User: The target is the bacterial ribosomal silencing factor RsfS: MQAKQQALLCASYALDKKAFDVRLLDVTGKSSLTDFLLIVSGGSDRQVGAIAESIELGMKKEHDVMPLAVEGKQEGRWVLLDYGDVMVHVFQQAVRQYYDLEGLWTEAPEVPIEEIEGA

The starting minibinder has 87 residues: SEEERQERRLRELKAPYVIIMYVLDRLEEMTDDEEKLERIAELKEKAEEYFAEAEEVKEEDPETFEEVADIVERKLKKLRVEIAKLF

Structure prediction before any mutation:
Amino acid sequence: MQAKQQALLCASYALDKKAFDVRLLDVTGKSSLTDFLLIVSGGSDRQVGAIAESIELGMKKEHDVMPLAVEGKQEGRWVLLDYGDVMVHVFQQAVRQYYDLEGLWTEAPEVPIEEIEGA
Amino acid sequence: SEEERQERRLRELKAPYVIIMYVLDRLEEMTDDEEKLERIAELKEKAEEYFAEAEEVKEEDPETFEEVADIVERKLKKLRVEIAKLF
């Protein structure tokens, strides 16, 4: 599965649980860790957990893709799902604003919202 | 209670800490560059020291815990920038 398609599927599963402020950044050639950063928000620790679970289960059940690791799921404040070529960050809104992860990648091309919501 | 509030604050610090440690572990696995490996080890030690300081103050000097927790959070936030330079 191509990395961008994998990221768009993850975004679709996040939207199924009403994730908001969804951004997909193309960091190919700007990071050795991954090619795409998917950054989404939930309004509560419970919703953050539900978003992360929707992504994990949807990718496993429909595509037979499992993450290399999932970090932070128990706390429900900032969850990292590492799919290798895609890293997914699920934040509580206030935590996202404080850490400003996307501010580290201001020069990375962003996938337009129309591709994310049209996928 | 105040103890419950402090436990919640410590859990808030734990999220960035575990993610930083995971990212550093991944970077460590992806390089044989001796200079990068030394920098990764240094950053892991800093992250561990920062979080341990918050844990220690919560137990030993709880009156200063909130101030120390804020300082530790700012230090963990700054580590993201140093880690990004290793990409």

Where do they meet?

Expert: Binder helices 1 and 3 lie against a target surface that includes strand residues Trp78, Leu80 and Asp82, loop residues Leu33 and Arg77, and helical residues Tyr98, Tyr99 and Leu104. All structures and effects here come from comparing computed interfaces, and none is measured. Each design is judged against the parent sequence, meaning the best one so far.

User: What do R26H and M30H do together in helix 1?

Expert: Binder Arg26 forms a salt bridge with target Asp82 and rests on Leu33, while Met30 only grazes target Ser32 and Leu33. Predicted affinity falls sharply. The binder has no reliable placement, perhaps because the salt bridge is lost, though the two replacements cannot be separated.

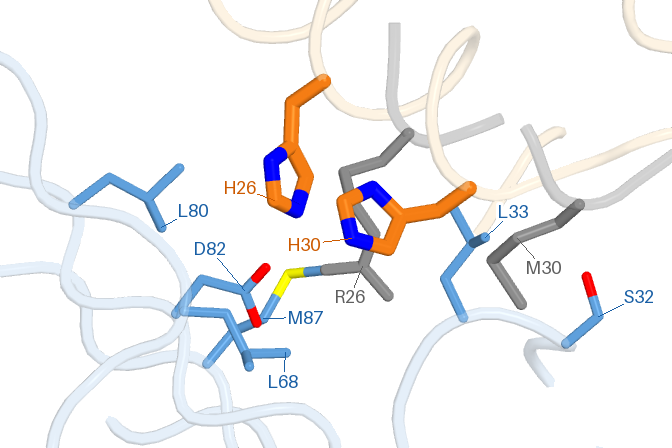
R26H and M30H near target Ser32, Leu33 and Asp82, with old side chains gray, new ones orange and target residues blue. Here and below, any dashes link polar atoms that lie close in one sampled model; a bond that most other predictions lack is treated as absent in the text.

User: And R26W alone?

Expert: This exchanges the same arginine, beside target Leu33 and Asp82, for a large aromatic residue. The design is far inferior by the score, and its position on the target is uncertain. Tryptophan cannot offer aspartate a positive charge, which suggests that the pairing matters.

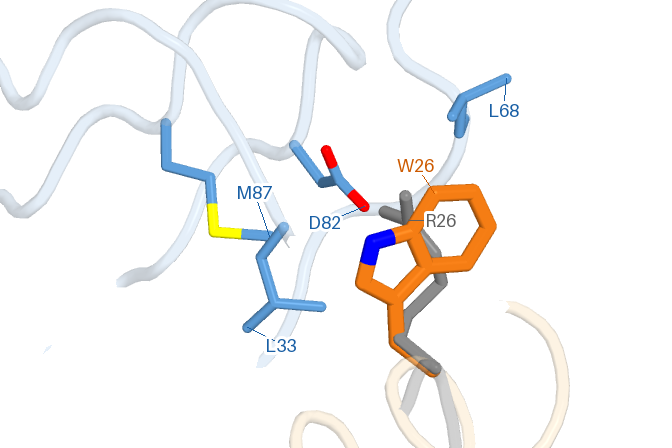
R26W laid onto the parent's pose, beside target Leu33 and Asp82.

User: What about Y22R?

Expert: Tyr22, in binder helix 1, covers target Ala69, Glu71, Leu80 and Asp82, and hydrogen bonds to that aspartate. Predicted affinity is much lower with arginine. No dependable pose emerges; a flexible charged chain probably cannot replace a ring lying across the strands.

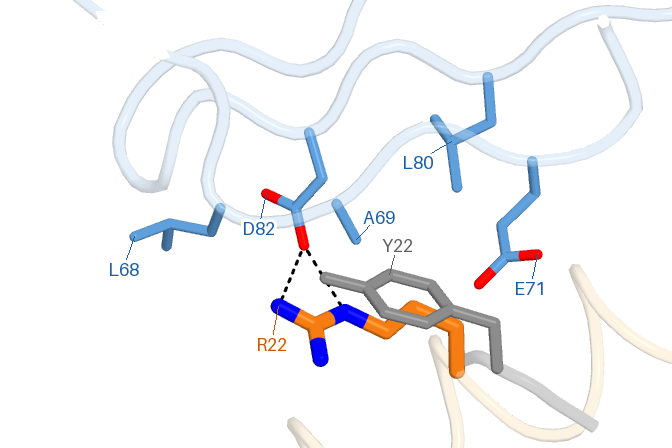
Y22R with target Ala69, Glu71, Leu80 and Asp82.

User: How does R80L fare?

Expert: Arg80, in binder helix 3, contacts target Tyr99 and Leu104 and hydrogen bonds to the Tyr99 backbone. Predicted affinity rises greatly, and this becomes the parent sequence. Leucine settles against target Trp78 and Tyr99, although binder Phe87 loses its packing with target Ser31, Leu33 and Trp105. A compact hydrophobic side chain probably suits the two rings, covering them without burying a charge.

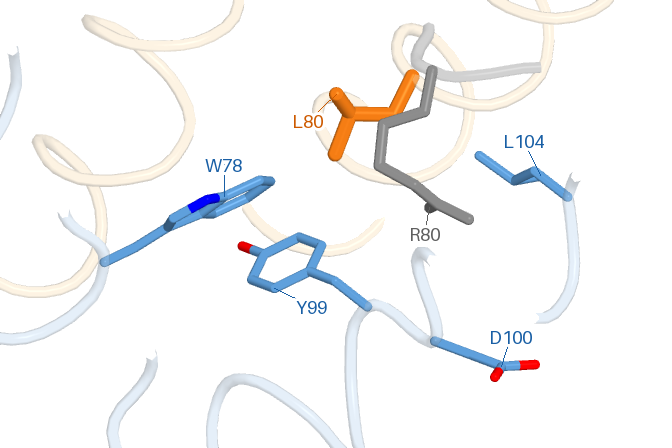
R80L among target Trp78, Tyr99 and Leu104.

User: What happens with Y22W?

Expert: Binder Tyr22 spans the target strands and hydrogen bonds to Asp82. The modelled interface deteriorates. Tryptophan keeps those contacts and adds target Leu68, but binder Ile19 loses touch with target Glu71. The larger ring may disturb the neighboring fit.

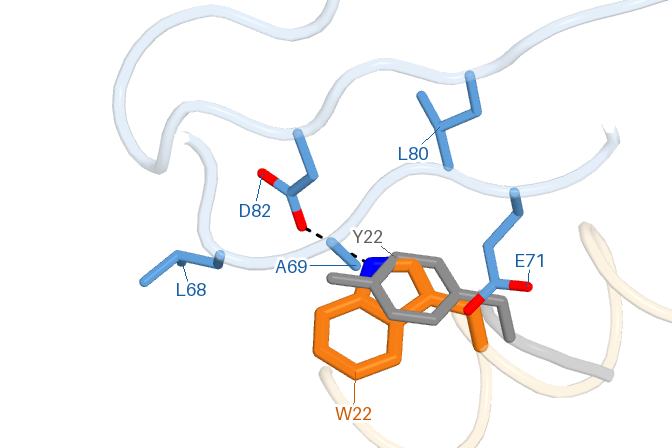
Y22W against target Leu68, Glu71, Leu80 and Asp82.

User: And V18A with K77R?

Expert: Val18, in binder helix 1, brushes target Gly72. Lys77, in helix 3, lies against target Tyr98 and Tyr99 and hydrogen bonds to the Tyr98 backbone. The pair is expected to reduce affinity. Arginine preserves the lysine's contacts, and alanine just reaches target Glu71. Binder Ile19 loses that glutamate, and binder Phe87 loses a backbone hydrogen bond with target Ser32. A subtle repositioning could be responsible, arising from either replacement.

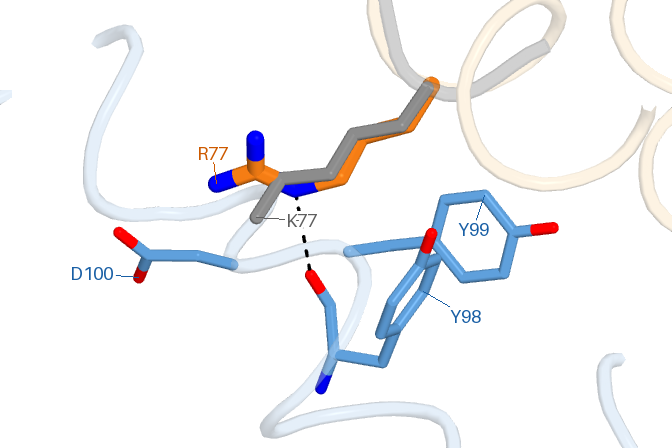
K77R beside target Tyr98, Tyr99 and Asp100.

User: What do A15V and R26T give?

Expert: In binder helix 1, Ala15 scarcely meets target Arg77 and Trp78, while Arg26 pairs with target Asp82. Predicted affinity falls steeply. Valine contacts target Glu75 and Trp78, and threonine contacts Leu33, but the salt bridge is gone, as are the same Ile19 and Phe87 contacts of the binder. Losing the charge pair is a plausible cause, though valine may contribute.

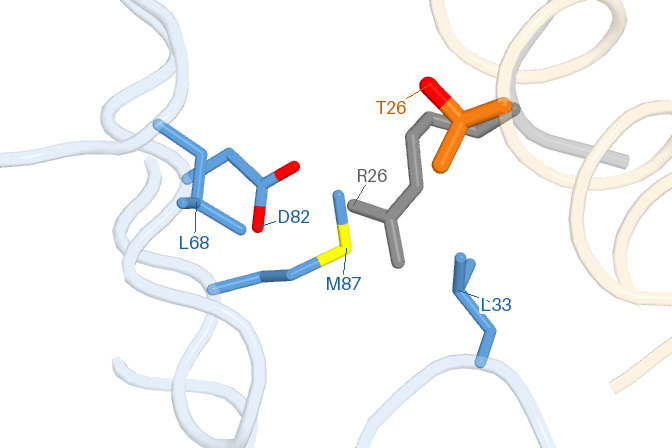
R26T near target Leu33 and Asp82.

User: How about E12D with E73Q?

Expert: Glu12, in binder helix 1, leans on target Arg77 and forms a salt bridge with it; Glu73, in helix 3, touches target Tyr98. Predicted affinity is higher, so both replacements join Leu80 in the parent sequence. Aspartate keeps the bridge, glutamine keeps the tyrosine contact, and binder Ala15 now meets target Arg77, although binder Arg11 brings a like charge close to it. The shorter acid may draw the helix in, or a neutral amide may suit the ring better; neither is tested alone.

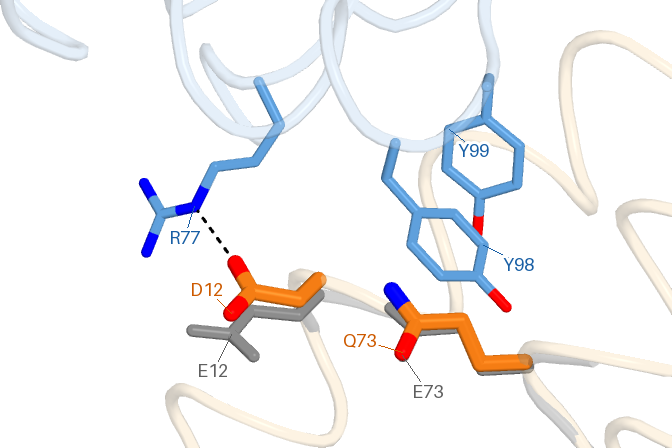
E12D and E73Q with target Arg77, Tyr98 and Tyr99.

User: What does Q73W do?

Expert: Binder Gln73 rests on target Tyr98. Tryptophan is inferior by the score. It retains that contact and adds packing and a backbone hydrogen bond with target Tyr99, so the contacts do not explain the result.

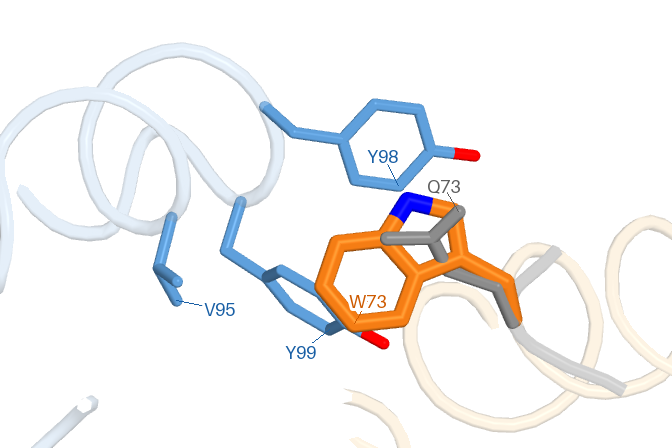
Q73W near target Val95, Tyr98 and Tyr99.

User: And L27H?

Expert: Leu27, in binder helix 1, touches target Leu33. Predicted affinity is essentially unchanged, and leucine stays. Histidine keeps the contact and hydrogen bonds to target Ser32, while target Leu33 gains binder Arg26 as a neighbor and loses Met30. These changes may offset one another.

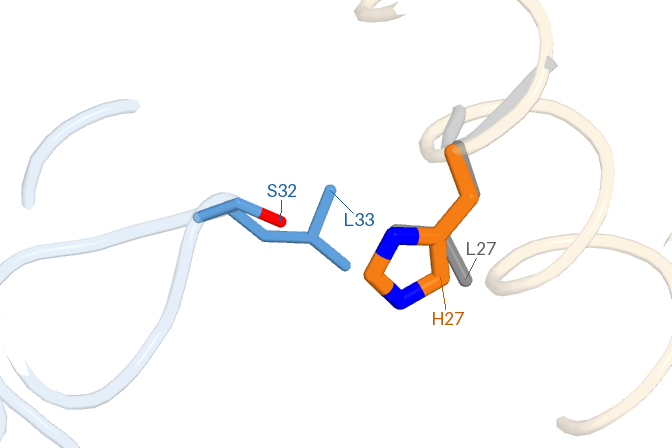
L27H beside target Ser32 and Leu33.

User: What about R74V?

Expert: Arg74, in binder helix 3, only skims target Tyr98. The design is level by the score and is not adopted. Valine is equally peripheral, so the position probably contributes little.

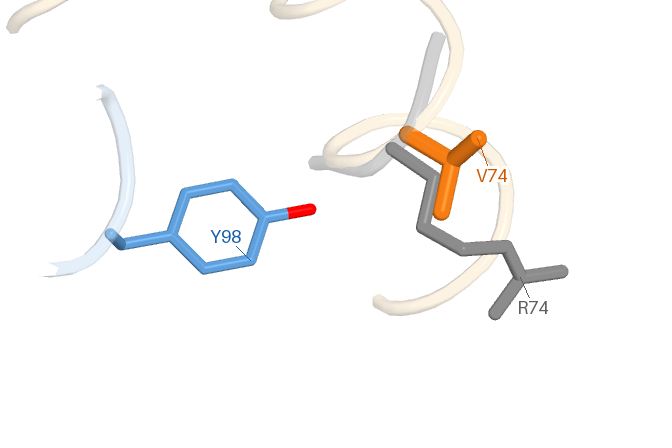
R74V with target Tyr98.

User: How does K77F compare?

Expert: Binder Lys77 contacts target Tyr98 and Tyr99 and donates a hydrogen bond to the Tyr98 backbone. The modelled interface deteriorates markedly. Phenylalanine touches only Tyr99, and binder Lys14 and Ala15 lose their packing against target Glu75 and Arg77, respectively. The site seems to suit a slender chain with a donor at its tip. The bond alone may not suffice, since arginine keeps it in an inferior double replacement.

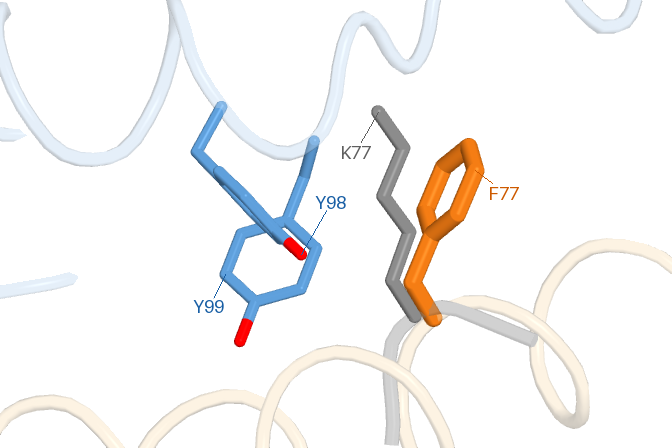
K77F next to target Tyr98 and Tyr99.

User: What does R11D change?

Expert: Arg11, in binder helix 1, sits near the like charge of target Arg77. Predicted affinity holds steady, and the parent sequence stands. Aspartate lies against target Glu75, so it may simply trade one repulsion for another.

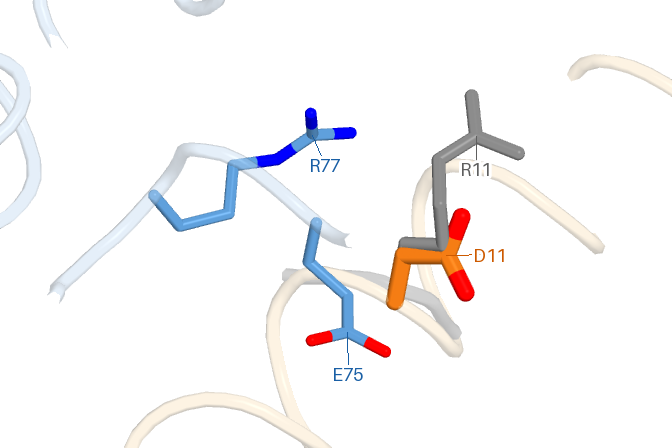
R11D near target Glu75 and Arg77.

User: And F87V?

Expert: In this parent sequence, the binder's terminal Phe87 makes only glancing contact with target Lys30, Ser31 and Ser32. The modelled interface is about as good with valine, which is not carried forward. Valine nestles against target Ser31, Leu33 and Trp105, but binder Val81 loses target Leu104, possibly cancelling the gain.

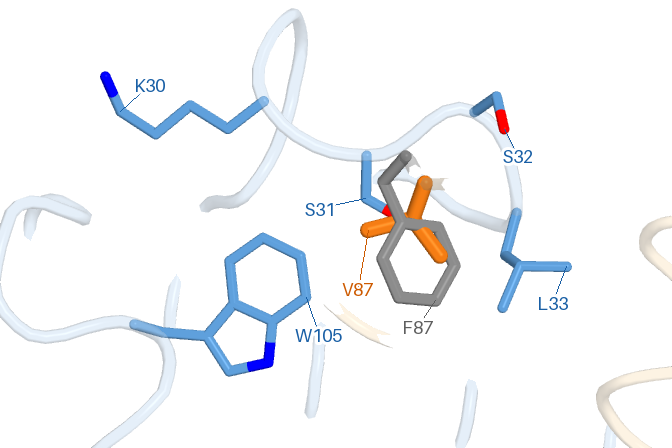
F87V with target Ser31, Leu33 and Trp105.

User: What happens with D12E and P16I?

Expert: In binder helix 1, Asp12 pairs with target Arg77, and Pro16 sits against target Trp78 and Tyr99. The combination is expected to reduce affinity greatly. Both new residues keep those partners, and binder Arg26 gains target Leu33, but binder Lys14 loses its packing and salt bridge with target Glu75. Replacing proline may alter the helix's shape, and the longer acid may change its spacing from the target. Their shares are unresolved.

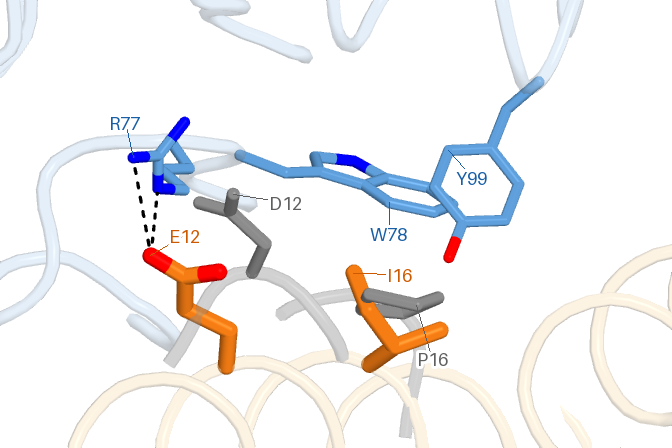
P16I and D12E beside target Arg77, Trp78 and Tyr99.

User: What about A84K?

Expert: Ala84, in binder helix 3, touches target Leu104. The modelled interface improves, and Lys84 enters the parent sequence. Lysine runs along target Leu104 and Trp105 and hydrogen bonds to the Leu104 backbone. Elsewhere, binder Arg26 gains target Leu33, while Val81 loses target Leu104. Lysine's length probably lets it cover hydrophobic surface and reach a carbonyl that alanine cannot.

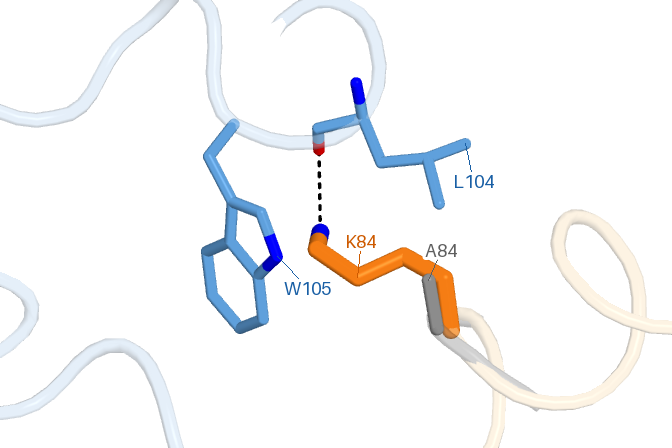
A84K alongside target Leu104 and Trp105.

User: How does R11M fare?

Expert: Binder Arg11 now touches target Glu75 while remaining near target Arg77. Predicted affinity is much the same, so arginine stays. Methionine keeps the glutamate contact and removes the like charge, which suggests that this repulsion costs little.

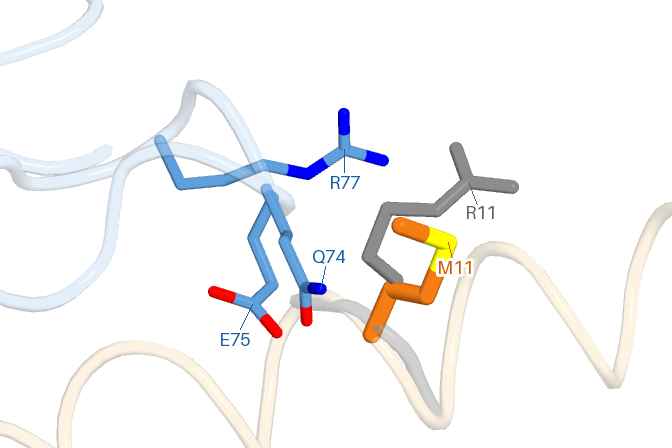
R11M near target Gln74, Glu75 and Arg77.

User: And R26Y with Q73Y?

Expert: Binder Arg26 contacts target Leu33 and pairs with Asp82, while binder Gln73 lies on target Tyr98. Predicted affinity is far lower. The binder shifts: its Tyr26 meets target Leu33, His89, Leu101 and Trp105, hydrogen bonding to His89, and its Tyr73 hydrogen bonds to target Glu75. The salt bridge to target Asp82 disappears, as does the one between binder Lys14 and target Glu75. The new contacts apparently fail to compensate, though neither replacement can be singled out.

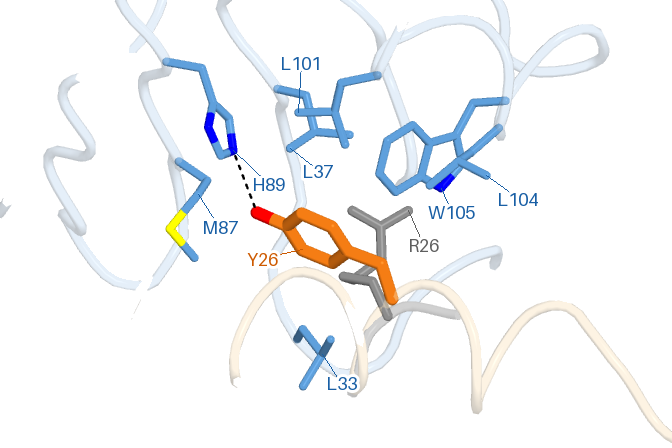
R26Y, with the old binder laid onto the new pose, near target Leu33, His89, Leu101 and Trp105.

User: What does L10F do?

Expert: Leu10, in binder helix 1, has no consistent contact with the target. The design is comparable by the score and is not kept. Phenylalanine also finds no steady partner, which probably explains this, even though binder Arg11 gains a salt bridge with target Asp45 and binder Ala15 meets target Glu75.

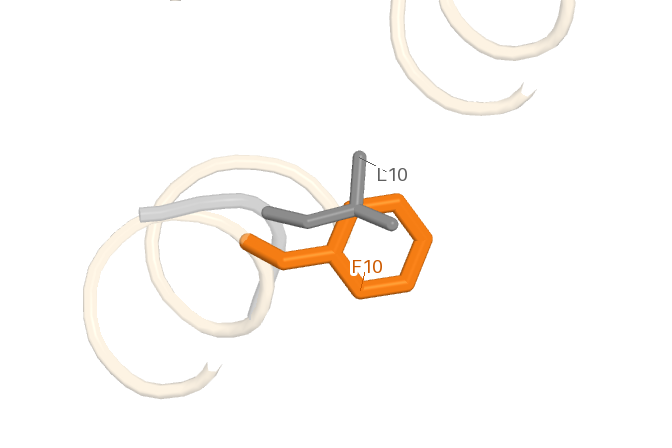
L10F, with no target residue close enough to draw.

User: Which design is best overall?

Expert: The one carrying E12D, E73Q, R80L and A84K. Its interface is confidently modelled, and its predicted affinity is far higher than that of the start. Its sequence is: SEEERQERRLRDLKAPYVIIMYVLDRLEEMTDDEEKLERIAELKEKAEEYFAEAEEVKEEDPETFEEVADIVQRKLKKLLVEIKKLF

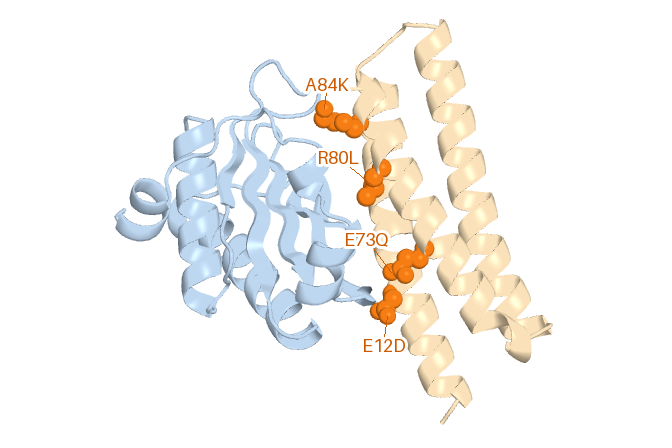
The whole final complex, with the target pale blue, the binder pale orange and side chains that differ from the start as orange spheres.

User: What does this target want from a binder?

Expert: On binder helix 1, the predictions favor Tyr22 lying across the target strands and Arg26 supplying a positive charge, both engaging target Asp82. Binder Pro16 and Ile19 cover target Trp78, while binder Asp12 and Lys14 pair with target Arg77 and Glu75, respectively.

On helix 3, they favor a compact hydrophobic residue at position 80 against target Trp78 and Tyr99, where leucine gives the largest predicted gain. Lysines at binder positions 77 and 84 combine packing with hydrogen bonds to the target backbone. Binder Asp12 and Gln73 are supported only as a pair.

The predictions argue against giving up binder Arg26, placing arginine or tryptophan at 22, or placing bulky aromatics at 73 or 77. Isoleucine at 16 is also suspect, though never tried alone. Binder positions 10, 11, 27, 74 and 87 tolerate the replacements tried without gaining from them, and extra contacts alone do not ensure higher predicted affinity.